User: The target is endoribonuclease Nob1 from Candidatus Lokiarchaeota: MTAQKNKDRRSFPEENQILVLDTNIFLLGIDFNVIKGELYTVPGILDEIRVERYREKNRNILIRIEFALNSNKLALRRPEKEYIEIVKVKAKKTGDLKALSQTDLELIALTLELDITTNKDAILYTNDYSMENVCSELNIEFSPLGKKGIQKKIHYEVYCPYCQEVHDPEDLGQKCEKCGSKLKRRPKR
The starting design is a 66-residue minibinder: QSEEEEEEEYDELLDEALEVMAELNELAEETGDPEEAAFYRAQADSIYDNMMEIQEFLDERERARQ

Predicted structure:
């Protein structure tokens, strides 16, 4: 029996799935090498990462991407033009077109193309609401990230970047009494 | 100027990372499948490590300028 295509986004990556990865997935440091399934992105992602902020730190990200491409864990593919046009029409109707870059349109289009032309489920991994909104209108599956209704508890700590002392969260933006450095945030487990 | 732009851009990336980490941890708690929970937590840990590396780099660069 054919499996029903499903907008249920509680997907755990599986071997028979296609995942299309957005720029932010790479920049956030998601470990895509352990994700099962076929991984794709578009050529424009590399250009965005090469010119993106924190270029010096992005060198490690680019090395990981190059390794994944050379081992065929990740593939670059440009969507056919007809799918880009379908996405543009839909995004215009939803009011999202101006919020989406050319790379964003290509990622959605590639996901649509792979979902239609293969017998596998294609899923777009993004946390961008505009991309997710267009995917929803096209009945394309997208990652659980950025889902409305998921209860979030944000965990960060405030610290001095010079002496590493942890401070009261209310002190964010003030200066460390010992060092004079402006207090910053960092992730907390 | 470019340092101010970098700091603002890092704050935006940090905001995004904190939100995604929170979503991944919530998904880990909601699932009844231990393998799915471990996957979500591992991804949140990967994001944490990446952000701490960036933060350390930026902090070291700032200290070197003083």
């Amino acid at each position: 029996m054919t499996a029903q295509k499903n907008k249920d986004r509680r997907s755990f990556p599986e071997e028979n799935q296609i995942l299309v990865l957005d720029t932010n997935i790479f920049l956030l440091g998601i470990d895509f090498n352990v994700i099962k399934g076929e991984l794709y992105t578009v050529p424009g992602i590399l250009d965005e990462i090469r010119v993106e902020r924190y270029r010096e730190k992005n060198r490690n990200i680019l090395i990981r991407i190059e390794f994944a491409l050379n081992s065929n864990k990740l593939a670059l593919r440009r969507p056919e033009k007809e799918y880009i046009e379908i996405v543009k029409v839909k995004a215009k109707k939803t009011g999202d077109l101006k919020a989406l870059s050319q790379t964003d349109l290509e990622l959605i289009a590639l996901t649509l193309e792979l979902d239609i032309t293969t017998n596998k489920d294609a899923i777009l991994y993004t946390n961008d609401y505009s991309m997710e909104n267009v995917c929803s209108e096209l009945n394309i599956e997208f990652s659980p990230l950025g889902k409305k209704g998921i209860q979030k508890k944000i965990h960060y700590e405030v610290y001095c970047p010079y002496c590493q002392e942890v401070h009261d969260p209310e002190d964010l933006g003030q200066k460390c009494e010992k060092c004079g450095s402006k207090l910053k945030r960092r992730p907390k487990r | 100027q470019s340092e101010e732009e970098e700091e603002e851009e890092y704050d935006e990336l940090l905001d995004e990372a904190l939100e995604v980490m929170a979503e991944l941890n919530e998904l880990a708690e909601e699932t009844g499948d231990p393998e799915e929970a471990a996957f979500y937590r591992a991804q949140a840990d990967s994001i944490y490590d990446n952000m701490m590396e960036i933060q350390e780099f930026l902090d070291e660069r700032e200290r070197a300028r003083q």
How does it sit?

Expert: Both of its helices lie against the target. On the first, L18 meets target I154, Y156 and P187, while L24 touches target L145. On the second, F39 rests against target F12, P13 and I35, and N50 hydrogen-bonds to the backbone of target L27 and L28. All structures and outcomes here are computed, and none is confirmed by experiment.

User: Does L14I+Y48F bind more tightly than the starting design?

Expert: No, it is predicted to bind about as tightly. On the first helix, I14 keeps leucine's contact with target P187 but loses target R185. On the second, F48 covers target P187, K188 and R189 as tyrosine does. The starting design remains the parent sequence.

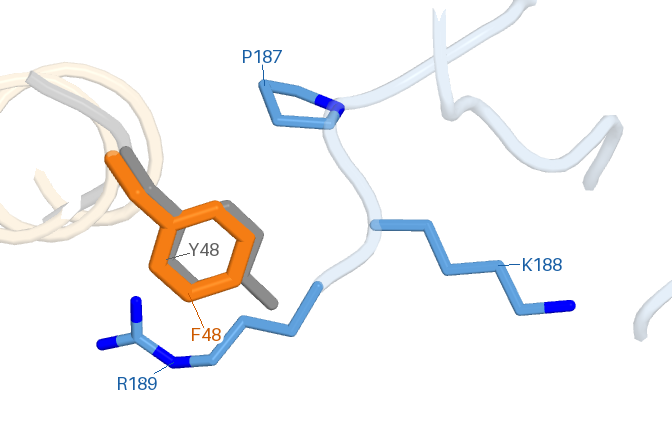
Y48F beside target P187, K188 and R189, with the old side chain gray, the new one orange and target residues blue. Each close-up shows one of several predicted models, with close polar atoms joined by dashes; the text follows the consensus of the predictions, so the two can differ.

User: How does predicted affinity change with Y48D+N50D?

Expert: It falls sharply, and the pair is dropped. In the parent sequence, Y48 lies against target P187 to R189, and N50 bonds to the target backbone. The mutant cannot be placed reliably, so its contacts are unknown. Aspartate lacks both tyrosine's ring and asparagine's hydrogen-bond donor, and either loss could matter.

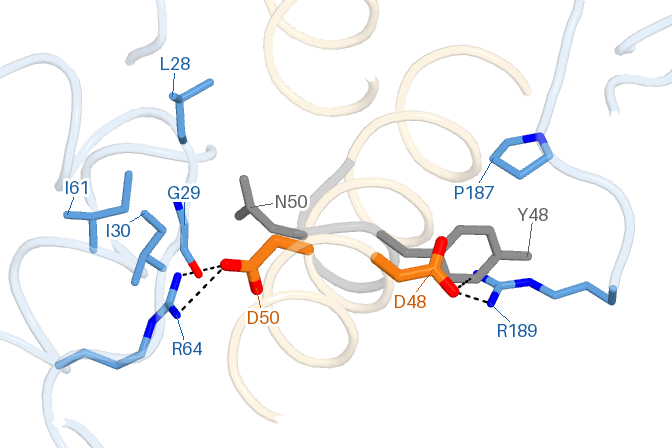
Y48D+N50D with target L28, G29, I30, P187 and R189.

User: Does Y10L+L24F enhance binding?

Expert: Yes, predicted binding improves, and this becomes the parent sequence. Both mutations are on the first helix. L10 packs against target Y54, replacing a backbone hydrogen bond. F24 keeps target L145 and also reaches target I30, plausibly filling a hydrophobic gap. This design cannot separate their contributions.

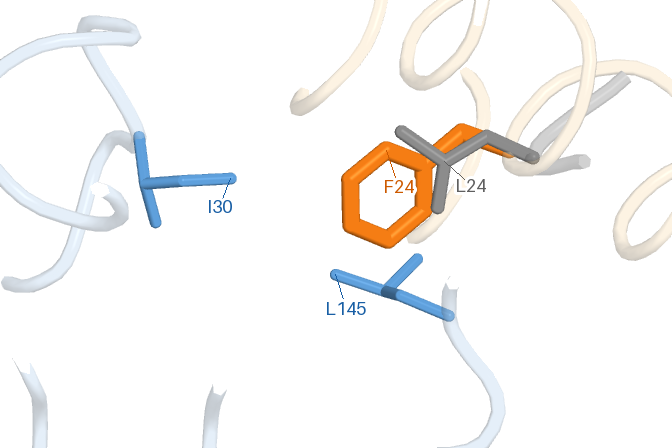
L24F with target I30 and L145.

User: Does F57D disrupt association?

Expert: No, modelled association is essentially unaffected, and the parent sequence stands. Either side chain at this second-helix position touches target K57, suggesting that the ring adds little.

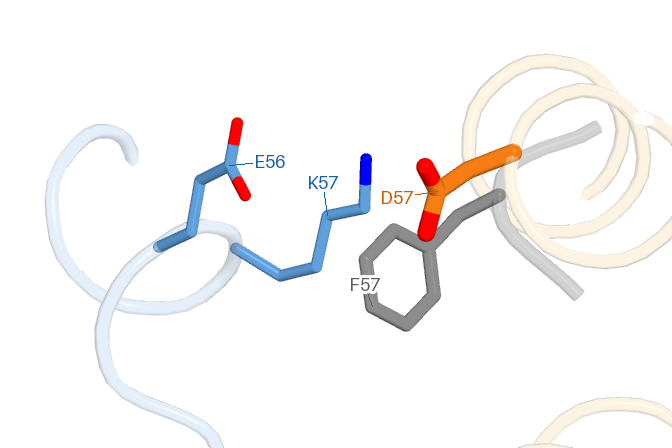
F57D with target E56 and K57.

User: Where does E9Y+L18D land relative to the parent sequence?

Expert: Below it in the predictions, so it is set aside. Y9 trades a salt bridge with target R53 for packing against target Y54. D18 loses leucine's hold on target I154, R185 and P187. The binder shifts, and its D15 bridge to target R185 breaks. Putting charge on a largely nonpolar patch is a likely cost, though E9Y may contribute.

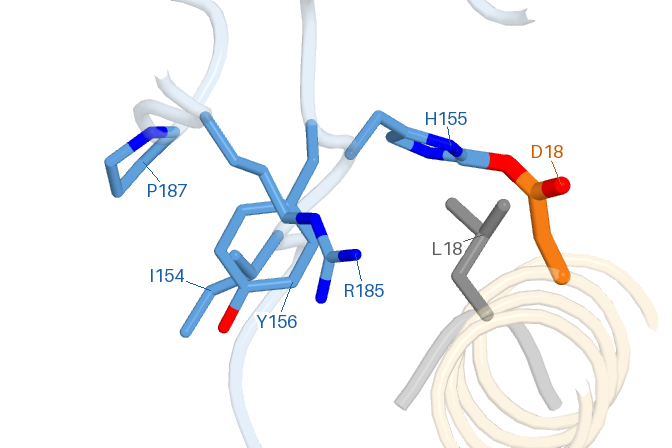
L18D with target I154, H155, Y156, R185 and P187.

User: Would you expect E29D to help the binder engage?

Expert: No, predicted engagement seems unaffected, and E29 stays. Neither acid makes lasting contact with the target from this first-helix position.

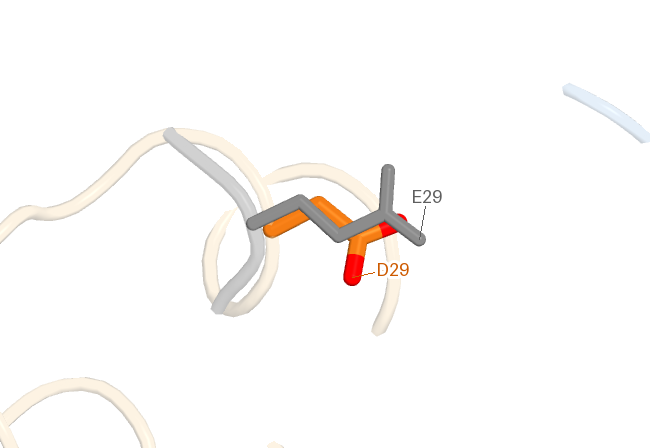
E29D, with no target residue near enough to draw.

User: Does E16K+F24L bind more tightly than the parent sequence?

Expert: No, it is predicted to bind far less tightly and is discarded. E16 hydrogen-bonds to target N24 and N127, whereas K16 only grazes target L28 and N127. L24 loses target I30 and scarcely reaches target L145. Lysine cannot accept hydrogen bonds as glutamate does, and leucine offers less surface than phenylalanine, so both may hurt.

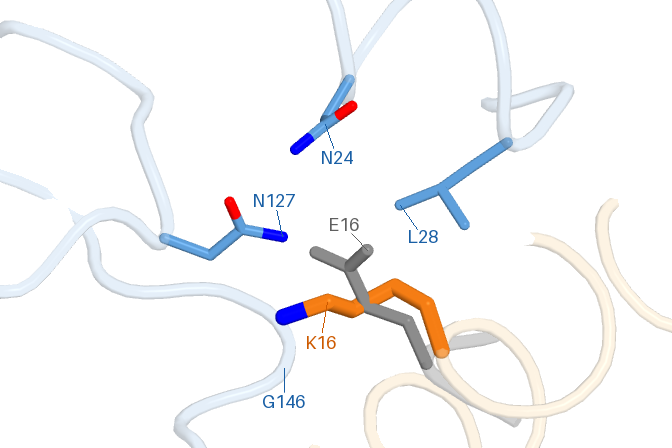
E16K with target N24, L28, N127 and G146.

User: What happens to predicted affinity with V20F?

Expert: It falls steeply, so V20 stays. Valine sits on the first helix against target L28 and L145, and phenylalanine keeps both while adding target N127. Those contacts alone do not explain the drop, though the ring may be too bulky for the space.

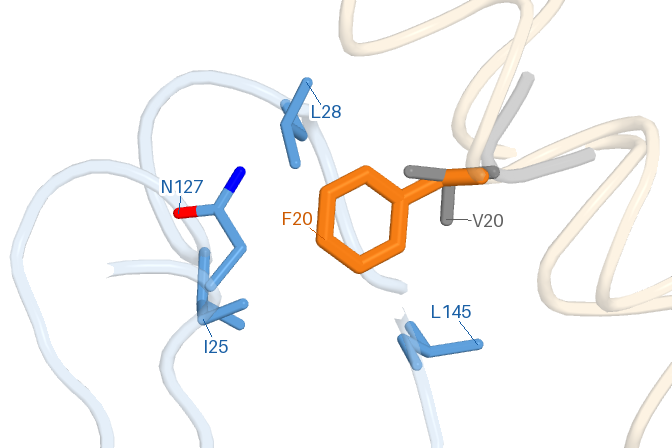
V20F with target I25, L28, N127 and L145.

User: Is binding enhanced by E23G?

Expert: Yes, computed binding improves, making this the parent sequence. E23 packs against target L145, forms a salt bridge with target K152 and bonds to the backbone of target G146. Glycine gives these up and merely brushes target G146, K147 and I150. However, binder F24 now reaches target G146, and binder E26 reaches target K147. Removing the side chain may let this target loop settle against the first helix.

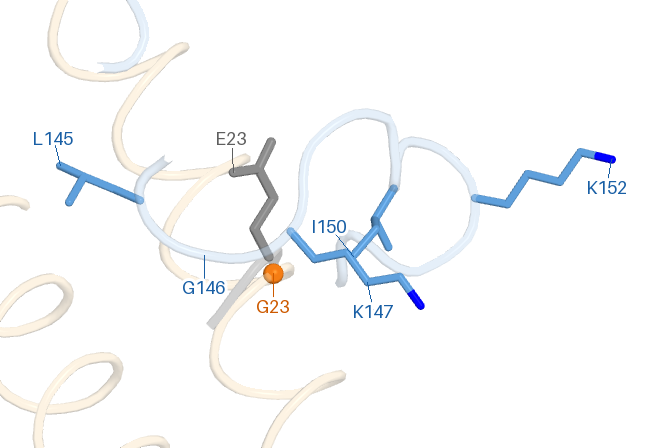
E23G with target L145, G146, K147, I150 and K152.

User: Does Y40L disrupt association?

Expert: Yes, predicted association weakens, so Y40 is retained. Tyrosine extends from the second helix onto target S11 and F12, while leucine only skims target S11. The lost contact between aromatic rings is a plausible cause.

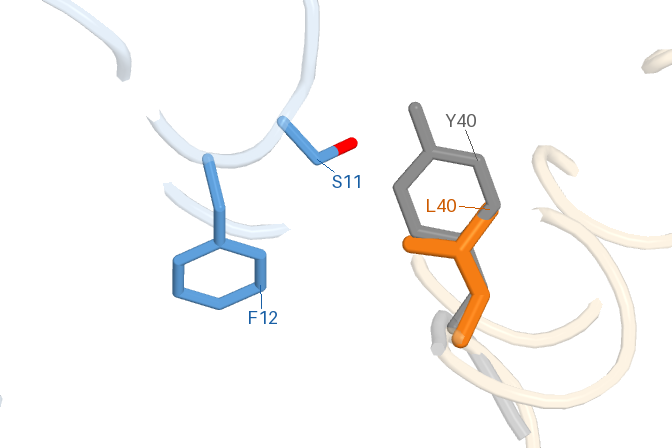
Y40L with target S11 and F12.

User: Where does A42I land against the parent sequence?

Expert: Above it in predicted binding, and the mutation is carried forward. Alanine on the second helix has no stable target contact, whereas isoleucine reaches target D31 and V34. The larger nonpolar side chain probably extends the surface already covered by binder F39.

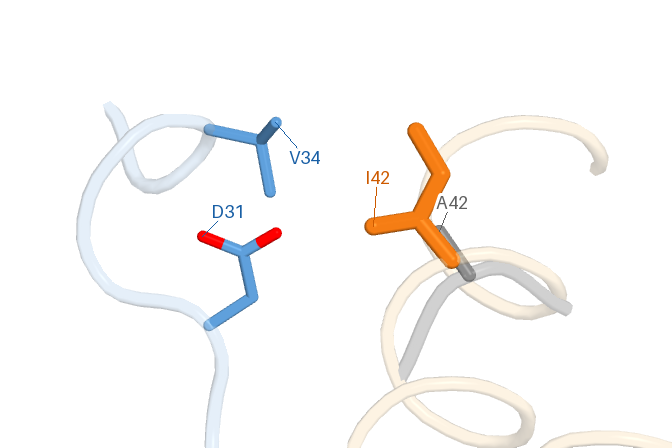
A42I with target D31 and V34.

User: Should E26I+D59V help engagement?

Expert: No, modelled engagement is about the same, and neither is kept. I26 still touches target I150 but loses the salt bridge to target K153. On the second helix, V59 gives up hydrogen bonds to target Y159 and Q164 and rests against target P161 and Y162. Nonpolar packing may offset the polar losses.

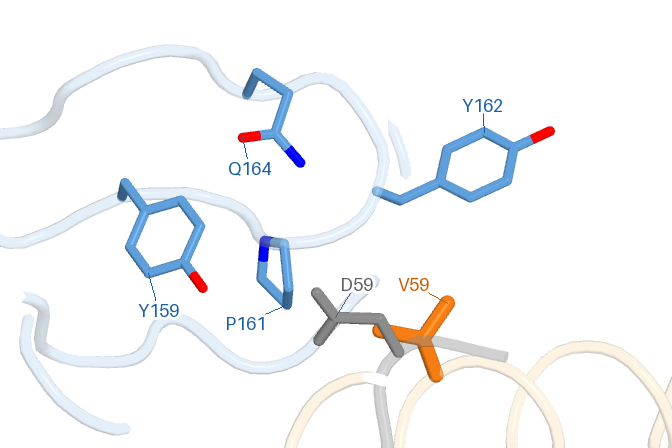
D59V with target Y159, P161, Y162 and Q164.

User: Does F24V bind more tightly than the parent sequence?

Expert: No, it is predicted to bind less tightly, so F24 stays. The ring spans target I30, L145 and G146, while valine holds no steady contact. With this position changed alone, the result suggests that reach matters here.

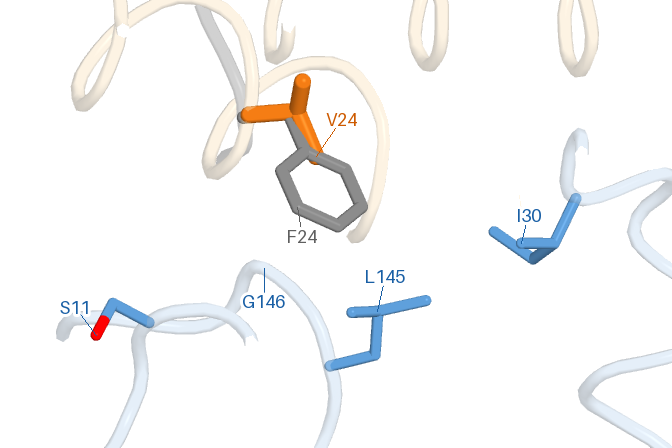
F24V with target S11, I30, L145 and G146.

User: Describe the change in predicted affinity with E6K.

Expert: It holds steady, and the parent sequence is unchanged. Early in the first helix, glutamate's salt bridge to target R55 gives way to lysine lying against target R53. That bridge appears dispensable.

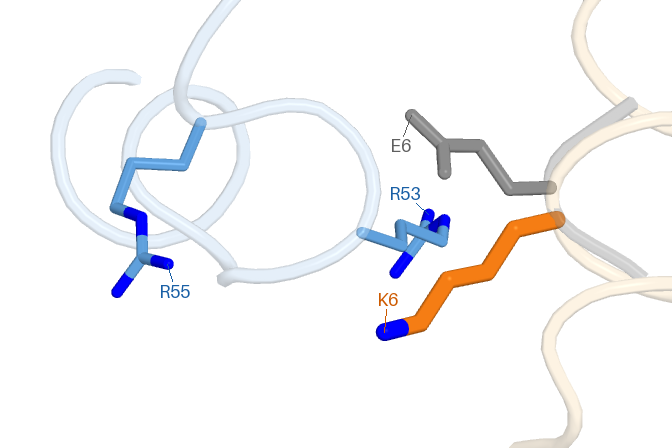
E6K with target R53 and R55.

User: Does Y48F alone enhance binding?

Expert: No, predicted binding is essentially unaltered, and Y48 stays. Both rings lie against target P187 and R189, so the hydroxyl seems unnecessary.

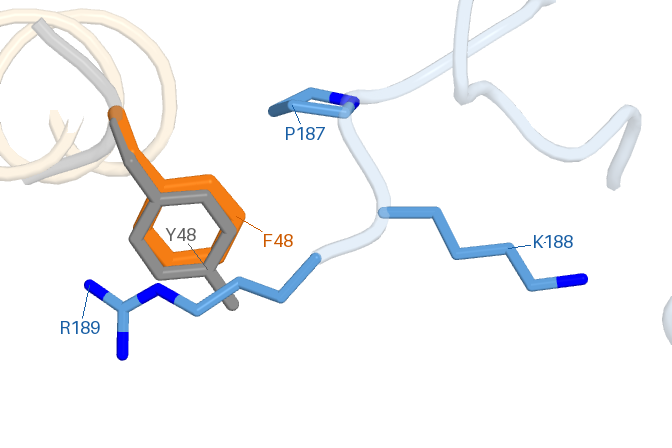
Y48F with target P187, K188 and R189.

User: Which design is best overall?

Expert: Y10L+E23G+L24F+A42I, which has a confidently modelled interface and is predicted to bind far better than the start.
Its sequence is: QSEEEEEEELDELLDEALEVMAGFNELAEETGDPEEAAFYRIQADSIYDNMMEIQEFLDERERARQ

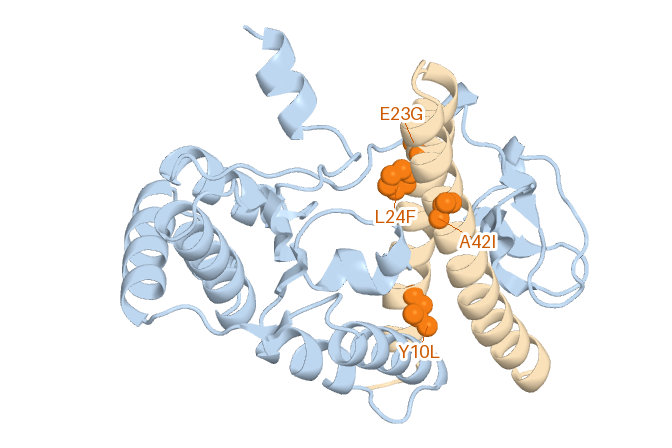
The final complex, with the target pale blue, the binder pale orange and side chains that differ from the start as orange spheres.

User: What does this target want from a binder?

Expert: On the first helix, the predictions favor a large hydrophobic side chain at 24, spanning target I30 and L145, with glycine at 23 beside the target loop and compact valine at 20. They also appear to favor glutamate at 16 for target N24 and N127, and leucine at 18 for target I154 and P187, although that evidence comes from paired mutations.

On the second helix, they favor tyrosine at 40 against target F12 and isoleucine at 42 against target V34. A ring at 48 and asparagine at 50 are worth keeping, since replacing both with aspartate is very costly. Binder positions 6, 29 and 57 tolerate the changes tried.

The predictions argue against bulk at 20, smaller side chains at 24 or 40 and, less certainly, positive charge at 16 or negative charge at 18.